# Fitting an antibody Fv to a basic, helical site on Peroxisomal protein 2

How do you grip a surface covered in arginine and lysine? These side chains are long, flexible and well hydrated, so a binder has to pay for pinning them down and displacing their water. That is the problem at this largely helical site on Peroxisomal protein 2 from Schizosaccharomyces pombe.

Target: MTHNTMLQRFNGLLEPTHLYIVSVVAYSACNRPDKISGIAKEAMEHVGPSIYPKLREALVKSSPLVGFPRTINSLREMTTNIPPPFPDEFARAADADIDTGKRGKIYFEKTYGKVTQRVLRSMQSSSLDLANIALDYAYGKVLSFNEVVSPLETSLMIIAALVPQDVNPQLRGHLKGALNHGATKEQVMSARNIALEISKECGIQFKGDIETL

Starting Fv: VH: EVQLVQSGAEVKKPGSSVKVSCKASGGTFSSYAISWVRQAPGQGLEWMGVIIPIFGTANYAQKFQGRVTITADESTSTAYMELSSLRSEDTAVYYCARDLWFGEDAFDIWGQGTLVTVSS VL: NFMLTQPHSVSESPGKTVTISCTRSSGSIDSNYVQWYQQRPGSAPTTVIYEDNQRPSGVPDRFSGSIDSSSNSASLTISGLKTEDEADYYCQSYDSSNYHVVFGGGTKLTVL

Folding the sequences together gives this model.
Amino acid sequence: MTHNTMLQRFNGLLEPTHLYIVSVVAYSACNRPDKISGIAKEAMEHVGPSIYPKLREALVKSSPLVGFPRTINSLREMTTNIPPPFPDEFARAADADIDTGKRGKIYFEKTYGKVTQRVLRSMQSSSLDLANIALDYAYGKVLSFNEVVSPLETSLMIIAALVPQDVNPQLRGHLKGALNHGATKEQVMSARNIALEISKECGIQFKGDIETL
Amino acid sequence: EVQLVQSGAEVKKPGSSVKVSCKASGGTFSSYAISWVRQAPGQGLEWMGVIIPIFGTANYAQKFQGRVTITADESTSTAYMELSSLRSEDTAVYYCARDLWFGEDAFDIWGQGTLVTVSS
Amino acid sequence: NFMLTQPHSVSESPGKTVTISCTRSSGSIDSNYVQWYQQRPGSAPTTVIYEDNQRPSGVPDRFSGSIDSSSNSASLTISGLKTEDEADYYCQSYDSSNYHVVFGGGTKLTVL
Repeated sequence: MTHNTMLQRFNGLLEPTHLYIVSVVAYSACNRPDKISGIAKEAMEHVGPSIYPKLREALVKSSPLVGFPRTINSLREMTTNIPPPFPDEFARAADADIDTGKRGKIYFEKTYGKVTQRVLRSMQSSSLDLANIALDYAYGKVLSFNEVVSPLETSLMIIAALVPQDVNPQLRGHLKGALNHGATKEQVMSARNIALEISKECGIQFKGDIETL
Repeated sequence: EVQLVQSGAEVKKPGSSVKVSCKASGGTFSSYAISWVRQAPGQGLEWMGVIIPIFGTANYAQKFQGRVTITADESTSTAYMELSSLRSEDTAVYYCARDLWFGEDAFDIWGQGTLVTVSS
Repeated sequence: NFMLTQPHSVSESPGKTVTISCTRSSGSIDSNYVQWYQQRPGSAPTTVIYEDNQRPSGVPDRFSGSIDSSSNSASLTISGLKTEDEADYYCQSYDSSNYHVVFGGGTKLTVL
């Protein structure tokens, strides 16, 4: 039997919602937007139309990691090939009323735990501006918004975005960080292994072994 | 299995410089930080500094600021520590150690050590 | 800047339990992870405890690490002492304020 669906291909590694989030983000990071609509169709058939906003938000959340050009193309493939089952909304509208910078700092600190200051100073040693942009924009406005894609789901999405990019130091931090956000060791390793298999399919060449827990 | 292999022992005169190499085998170099730690005869471990290749930066202990230079060559997976203006109290075994800084705050792999003897 | 203070030496009989302390002079021991390294004569150090209380693969479970916030210290505990445990032991932590690594002065463990 050929393994034509993501569920068949990665049977039992993750629950379906997590599998589809990891899959669309991994293909987006590999610059394969052409794969995304097929996965989204499978996800809607198996989980139902409610997964569509989750997949869209997972792709949006991946943008600080994957980059805007690949994210734009991935979202376009999904929306042009699958009619959205619900009207799109400005998901972060309520953020205007809160301190997202503080939310992002708390999220960053939970991700990294006791190594938080070491990670922060490593970024600052290269660029103070980059460190501030990472905290205020990537963590503050994007990753710490968890009303559509949970902290656990966000951590699995981050792993899926990072594996194709061959960035072991950042991946190492987020493998551990996923545990801090409530993922099990099995969920973390499954997300990593799924993203690695997708990367190999897409022809990504790695300098060495990809980090594990 | 990753190993750190250091250059061989050296005998140096006071006032000269020494450059010790540390080659990583079985893994990528740019994914980790490399620290240098020395141990004078009968003494404890003393951290000298670190190279963080992903950010292209080195950070030095205050005691060695101005005398130590730590560099890395990604193409050969080799880190270097150069100590200048050598004195007899610089006689020590010099270790490199791998630091898993984004997920763990520990040295997981140590080089075999390089004895540097400073004598007239 | 802080210092980590260890006893100069400890000794205990085979089969017994020993604890080596590591006291931080300023700031909280809880602020940064504590690691423990074993160094046998003539050899490079090896890691026996990282992240306060985690063991690397291959380190026996008779090695354990702990943190005592009230005494501002970390401890390495070795139960069921064996003669091969005779070595120097160093604690280590990270000073986030200046990017410095701090080692304790080391403890010589004798198994008699």

All structures and outcomes here are computed, not measured, with binding changes reflecting how a structure prediction model rates each interface. Each variant is built on and compared with the best design so far, called the template. Numbering is sequential along each chain, and antibody residues are marked VH or VL.

## 1. VH L100Y+W101L+F102W

VH L100Y+W101L+F102W is predicted to bind far worse than the start. In the original CDR-H3, VH L100 lies against target R172, VH W101 against target S122 and P169, and VH F102 among target Y112, V119 and P169. The variant cannot be placed reliably. Reshaping adjacent side chains may spoil the fit, but no single mutation can be blamed.

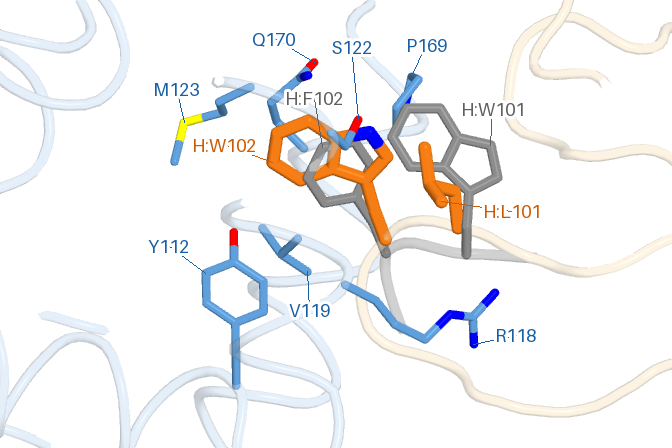
VH F102W and W101L near target Y112, V119, S122 and P169, with old side chains gray, new ones orange and target residues blue. Dashes in these pictures mark polar contacts in a single prediction; only those that persist from model to model count as bonds in the text.

## 2. VL D30E+S31W+N98Y+Y99E

VL D30E+S31W+N98Y+Y99E scores far below the template. Originally, the VL D30 backbone hydrogen-bonds to target K114, and VL Y99 rests on target R121 and bonds to its backbone. VL S31 and N98 only graze the target. With no trustworthy pose for the variant, the cause stays unclear.

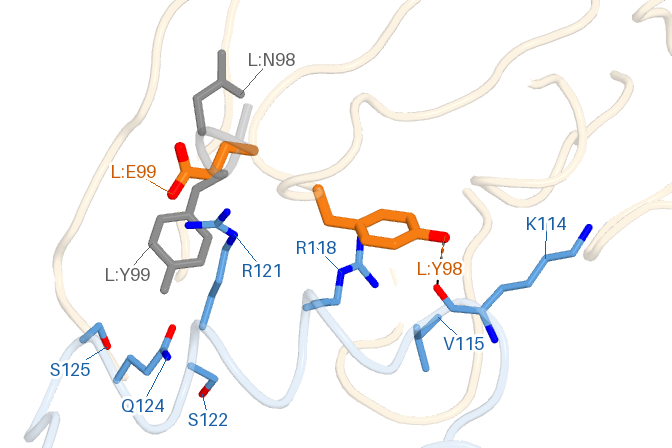
VL Y99E and N98Y beside target R118, R121 and S125.

## 3. VH T57H+D105V and VL S96L

By the model, VH T57H+D105V with VL S96L is much less likely to bind. VH D105 had a salt bridge to target R118, which valine cannot make. VL S96 contacted target Q117 and R121, while VH T57 was peripheral. The lost charge is a plausible cause, though the mutations come together and the new pose is uncertain.

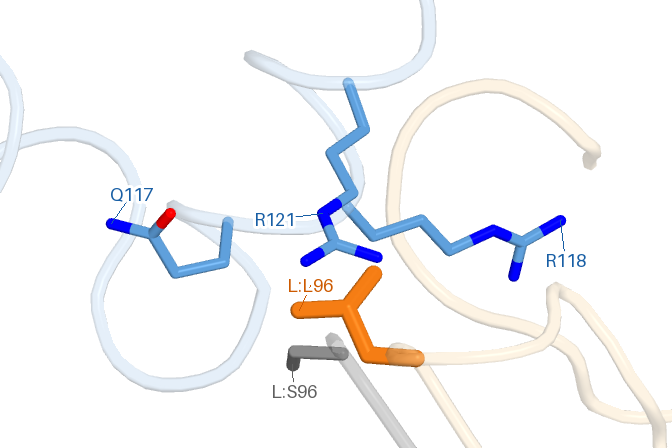
VL S96L with target Q117, R118 and R121.

## 4. VH V50E+N59D

VH V50E+N59D scores about level with the start, which remains the template. Neither CDR-H2 position had a steady contact. Now VH D59 forms a salt bridge with target R121, and VH E50 brushes target R118. Elsewhere, VH E104 gains salt bridges while VH S31 and VL S97 lose backbone hydrogen bonds, so gains and losses may cancel.

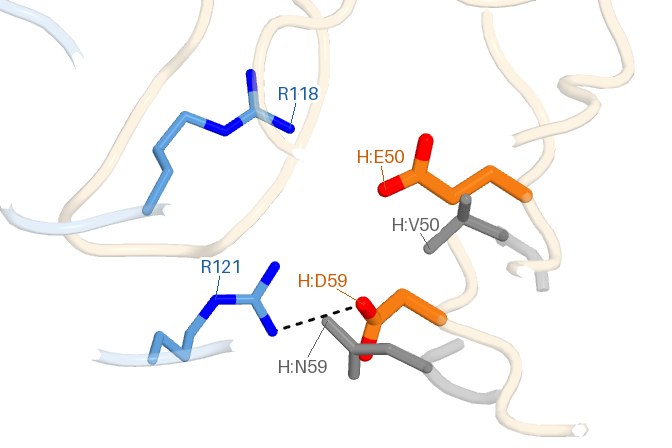
VH N59D and V50E with target R118 and R121.

## 5. VL D30A+S31D+Y99H+H100E+V101W

Predicted binding is slightly stronger with VL D30A+S31D+Y99H+H100E+V101W, which becomes the template. In CDR-L3, VL W101 reaches target R118, where valine made no steady contact, and VL H99 still packs and hydrogen-bonds at target R121. VL A30 keeps the backbone bond to target K114, which needs no acidic side chain. Some CDR-H3 contacts disappear, including the salt bridge from VH D99 to target R118, perhaps limiting the gain.

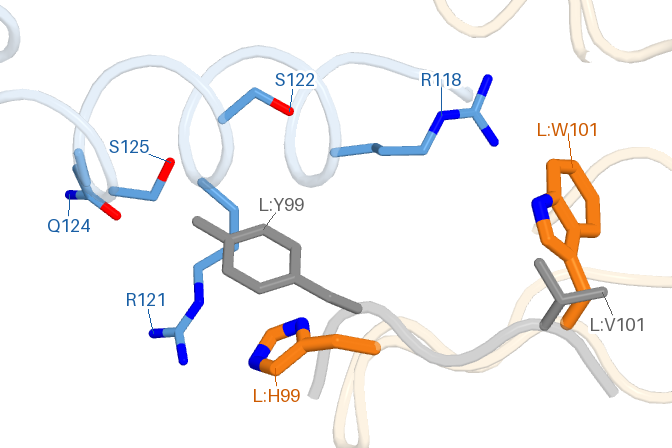
VL Y99H and V101W near target R118 and R121.

## 6. VH N59D

VH N59D alone is computed to be favorable and is carried forward. Asparagine had no steady partner, whereas aspartate forms a salt bridge with target R121. The two side chains are nearly the same size, so the added charge is the likely explanation.

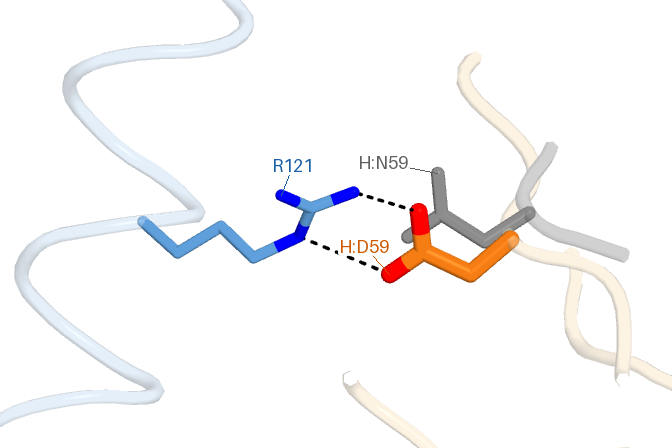
VH N59D beside target R121.

## 7. VH S30I+F102W+G103Q

VH S30I+F102W+G103Q is predicted to bind far worse, so the template stays. VH W102 adds target Y112 to its neighbors, VH Q103 presses on target R172, G173 and K176, which glycine only skimmed, and VH I30 remains marginal. These richer contacts do not explain the loss. The loop may need glycine's flexibility or small size, but that mutation is not isolated.

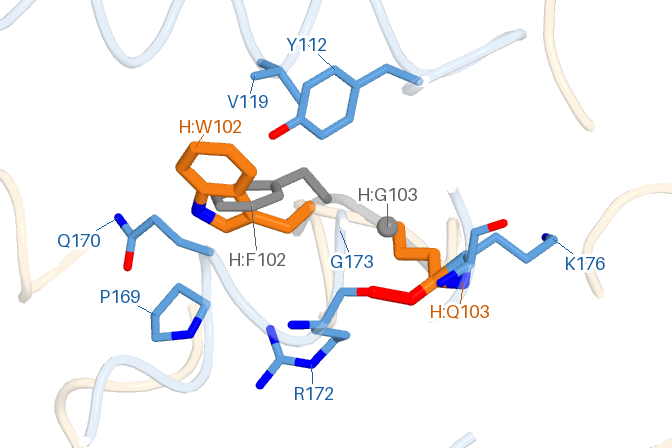
VH F102W and G103Q among target Y112, P169, R172 and K176.

## 8. VH S31D+D59N

VH S31D+D59N leaves predicted binding about unchanged and is not kept. The salt bridge to target R121 goes, while VH D31 in CDR-H1 adds packing and a hydrogen bond at target N168. Since VH D59N undoes a favorable mutation, VH S31D probably makes up the difference.

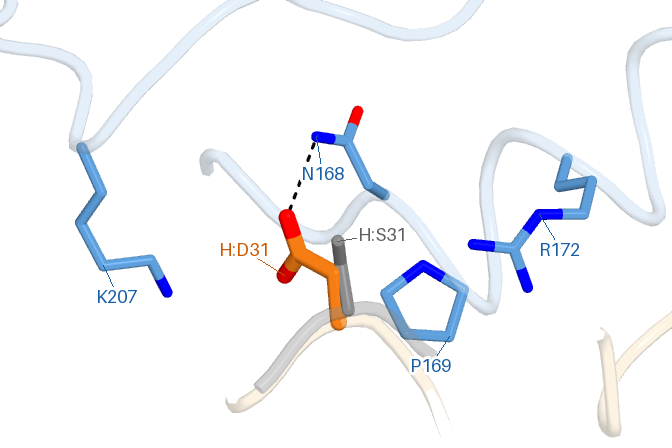
VH S31D with target N168, P169 and R172.

## 9. VH D59N+A106Y+I109Y

VH D59N+A106Y+I109Y scores about the same as the template, which stays. The bridge to target R121 is lost again, and neither new CDR-H3 tyrosine contacts the target steadily. They may compensate indirectly by shaping the loop, as contacts appear elsewhere, including a hydrogen bond from VH Y32 to target E211.

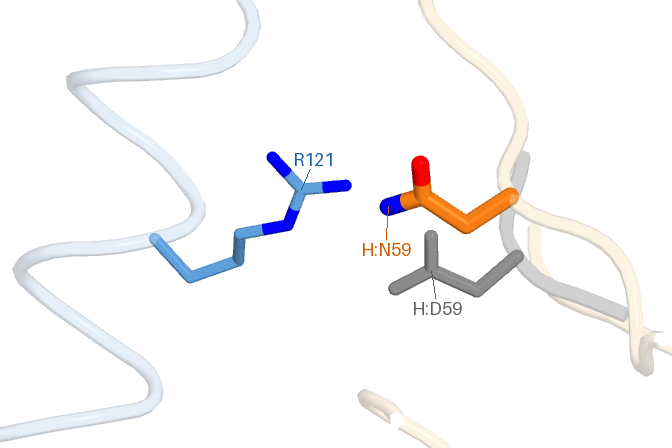
VH D59N next to target R121.

## 10. VH S31D+D59Y+A106Y+I109Y

VH S31D+D59Y+A106Y+I109Y is more likely to bind, by the model, and becomes the template. VH D31 again engages target N168. VH Y59 trades the salt bridge for packing against target R121 and S125, with a hydrogen bond to that serine. VH Y106 and Y109 still lack steady contacts. Plausibly, mutations that only offset a loss before now add up, because VH position 59 keeps a useful interaction.

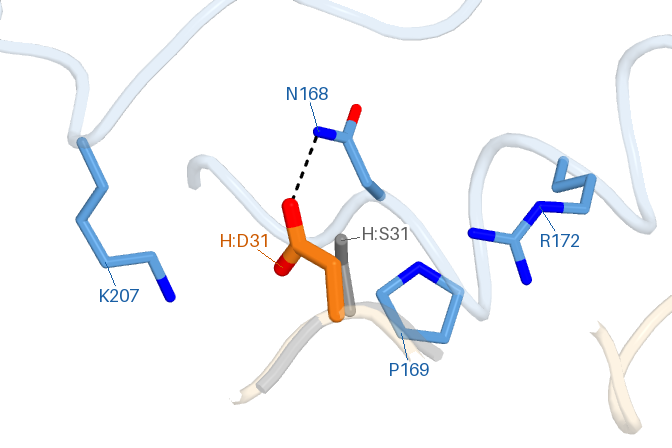
VH S31D near target N168, P169, R172 and K207.

## 11. VH Y59N

Predicted binding is probably weaker with VH Y59N, and it is dropped. Asparagine hardly reaches target R121 and S125, where the ring had packed. VH W101 also shifts from target R118 and S122 toward P169. This suggests, tentatively, that the tyrosine contributes.

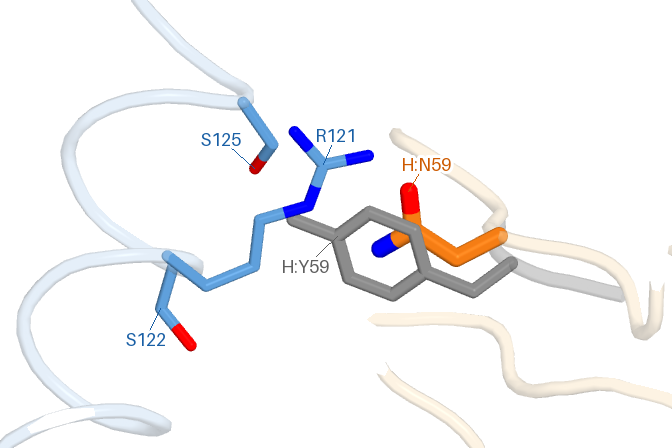
VH Y59N with target R121, S122 and S125.

## 12. VH V50Y+Y59N

VH V50Y+Y59N is computed to be roughly neutral, leaving the template in place. VH Y50 just reaches target R118, while VH N59 hydrogen-bonds to target R121 in place of the ring's packing. VH V50Y may offset the probable cost of VH Y59N, though its faint contact hardly explains how.

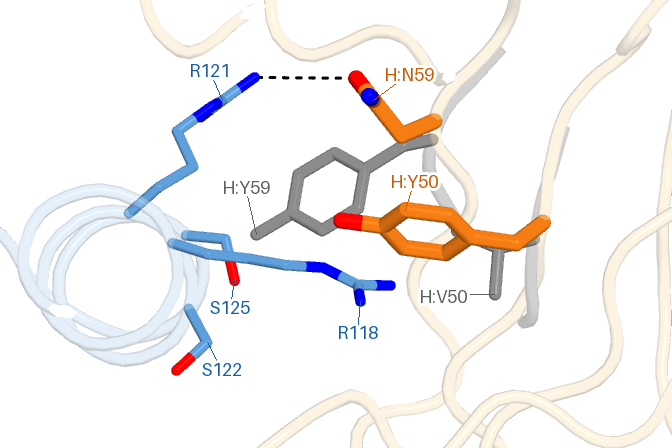
VH Y59N and V50Y near target R118, R121 and S125.

## 13. VH T28R+Y59N

VH T28R+Y59N scores on a par with the template and is not adopted. VH R28 keeps threonine's contact with target K207 and adds a salt bridge to target D166, an acid in this mostly basic site. That may balance the packing lost at VH position 59.

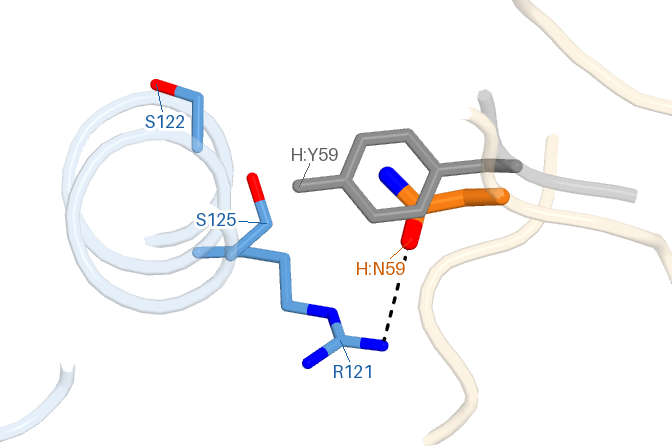
VH Y59N beside target R121, S122 and S125.

## 14. VH F102I

VH F102I is computed to be unfavorable and is discarded. Phenylalanine spans target V119, P169 and Q170. Isoleucine keeps only the proline contact, although its backbone bonds to target R172, and VH Y59 loses hold of target S125. A short, branched side chain apparently cannot cover this patch as an aromatic ring does.

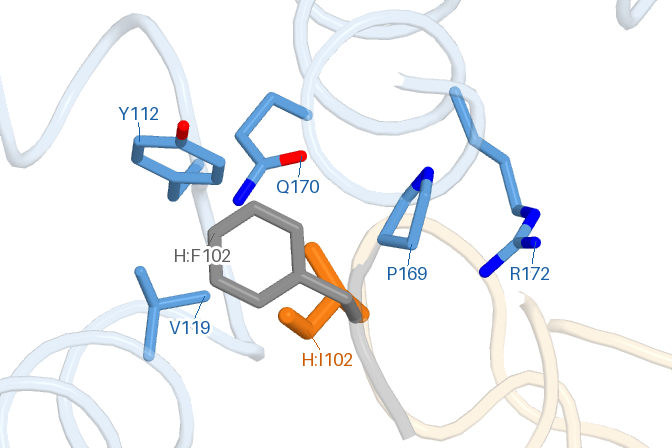
VH F102I among target V119, P169, Q170 and R172.

## 15. VH Y59N+E104Y

VH Y59N+E104Y is predicted to bind better and becomes the template. VH E104 had a salt bridge with target K176. The tyrosine instead lies against target R172 and K176, and the VH G103 backbone gains a hydrogen bond to that lysine. Because VH Y59N alone was probably unfavorable on the same template, VH E104Y appears responsible. A ring can cover the hydrocarbon stems of basic side chains, which may be worth more here than the ion pair.

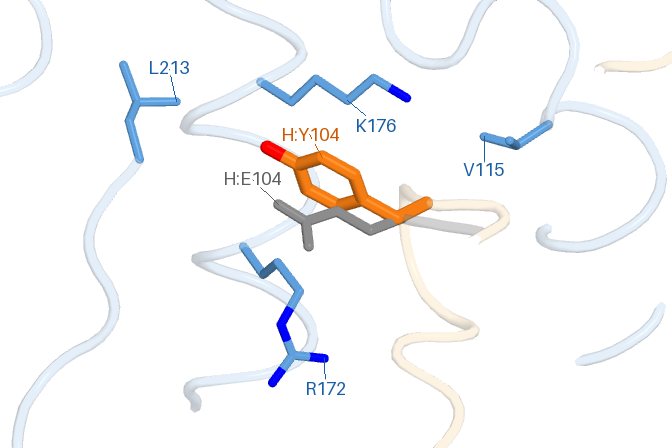
VH E104Y with target V115, R172, K176 and L213.

## 16. VH T28R+W101Y+F102W

VH T28R+W101Y+F102W scores slightly above the template and replaces it. VH R28 again pairs with target D166. VH W102 keeps phenylalanine's contacts, adds target S122 and M123, and hydrogen-bonds to target Y112. The smaller VH Y101 gives up target S122 but stays on P169, possibly making room. Credit cannot be divided, but tryptophan at VH position 102 is evidently tolerated with these neighbors, despite variants 1 and 7.

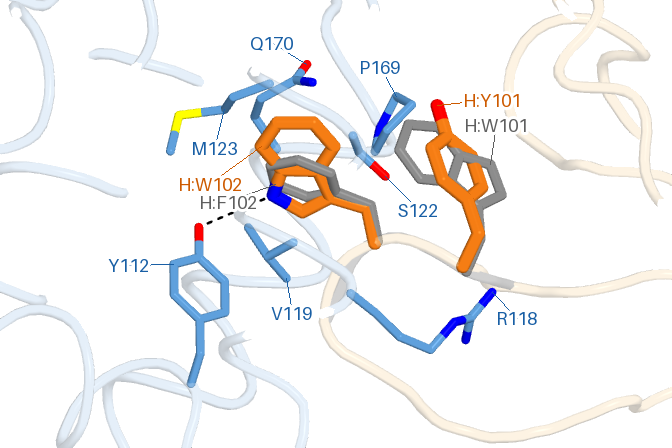
VH F102W and W101Y among target Y112, S122, M123 and P169.

## 17. VH Y32H+F55S+Y101V

With VH Y32H+F55S+Y101V, predicted binding is weaker, and the template holds. VH Y32 had packed against target R172, and VH Y101 against target P169. Their replacements offer hydrogen bonds to target R172 instead, while VH position 55 stays marginal. VH L100 and W102 also lose hydrogen bonds. Lost aromatic packing is a reasonable, unproven explanation.

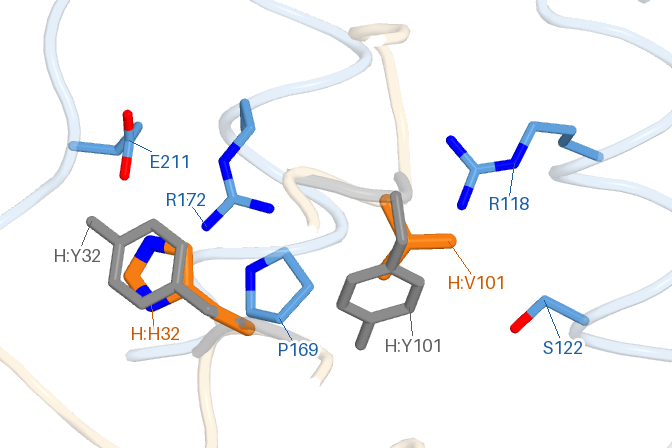
VH Y101V and Y32H near target P169, R172 and E211.

## 18. VH G27Y+F55G+T57A and VL N32H

By the model, VH G27Y+F55G+T57A with VL N32H is slightly more likely to bind, and it is kept. Trimming CDR-H2 removes glancing contacts around target S125, VH Y27 has no steady partner, and VL H32 grazes target K114 as asparagine did. VH Y32 gains a hydrogen bond to target E211, while VH W102 loses packing against target Y112. The contacts do not clearly explain this small gain.

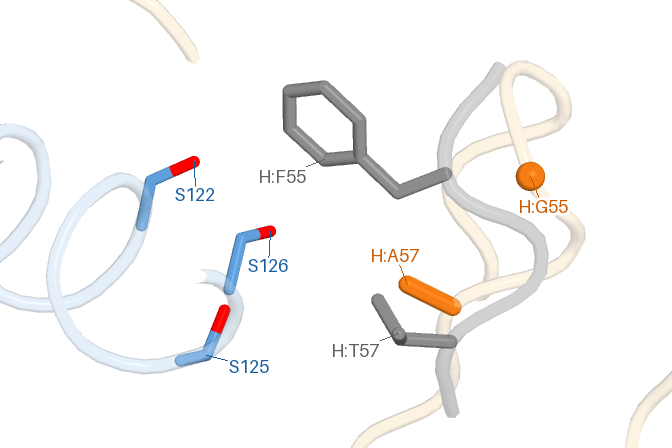
VH F55G and T57A with target S122, S125 and S126.

## What this target wants

Variant 18 is the best design overall. It has a confidently modelled interface and is predicted to bind far better than the start. It carries VH G27Y+T28R+S31D+F55G+T57A+W101Y+F102W+E104Y+A106Y+I109Y and VL D30A+S31D+N32H+Y99H+H100E+V101W, with VH position 59 back at asparagine.

Final Fv: VH: EVQLVQSGAEVKKPGSSVKVSCKASGYRFSDYAISWVRQAPGQGLEWMGVIIPIGGAANYAQKFQGRVTITADESTSTAYMELSSLRSEDTAVYYCARDLYWGYDYFDYWGQGTLVTVSS VL: NFMLTQPHSVSESPGKTVTISCTRSSGSIADHYVQWYQQRPGSAPTTVIYEDNQRPSGVPDRFSGSIDSSSNSASLTISGLKTEDEADYYCQSYDSSNHEWVFGGGTKLTVL

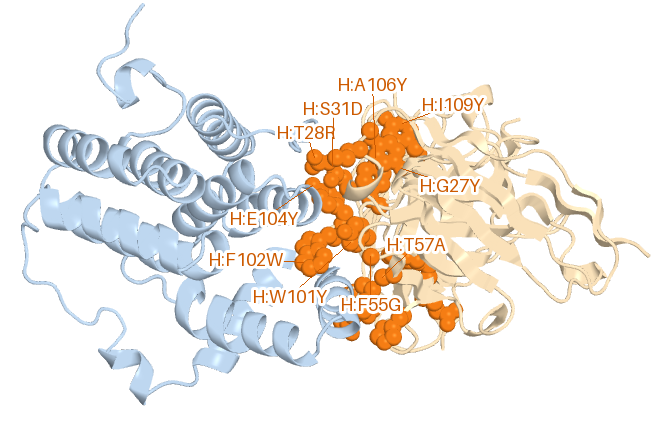
The final complex, with the target pale blue, the binder pale orange and side chains that differ from the start as orange spheres.

The predictions favor an aromatic CDR-H3 at the center. That means a ring at VH 101 against target P169, phenylalanine or tryptophan at VH 102 across target V119, P169 and Q170, and tyrosine at VH 104 along target R172 and K176. VH Y32 and L100 also cover target R172, while VL Y94 and W101 cover target R118.

Around that core, the favored design uses precisely placed polar groups. VH D99 and D105 pair with target R118, VL E51 with target K176, VL D52 with target K114, and VH R28 with target D166, while VH D31 hydrogen-bonds to target N168. Aspartate or tyrosine at VH 59 can engage target R121, though neither is essential.

The predictions disfavor replacing the ring at VH 102 with isoleucine. Less certainly, since those mutations came in groups, they argue against removing the rings at VH 32 and 101, enlarging VH G103 or neutralizing VH D105. Nor do they reward acid everywhere: beside these arginines and lysines, a well-placed ring can score above a carboxylate.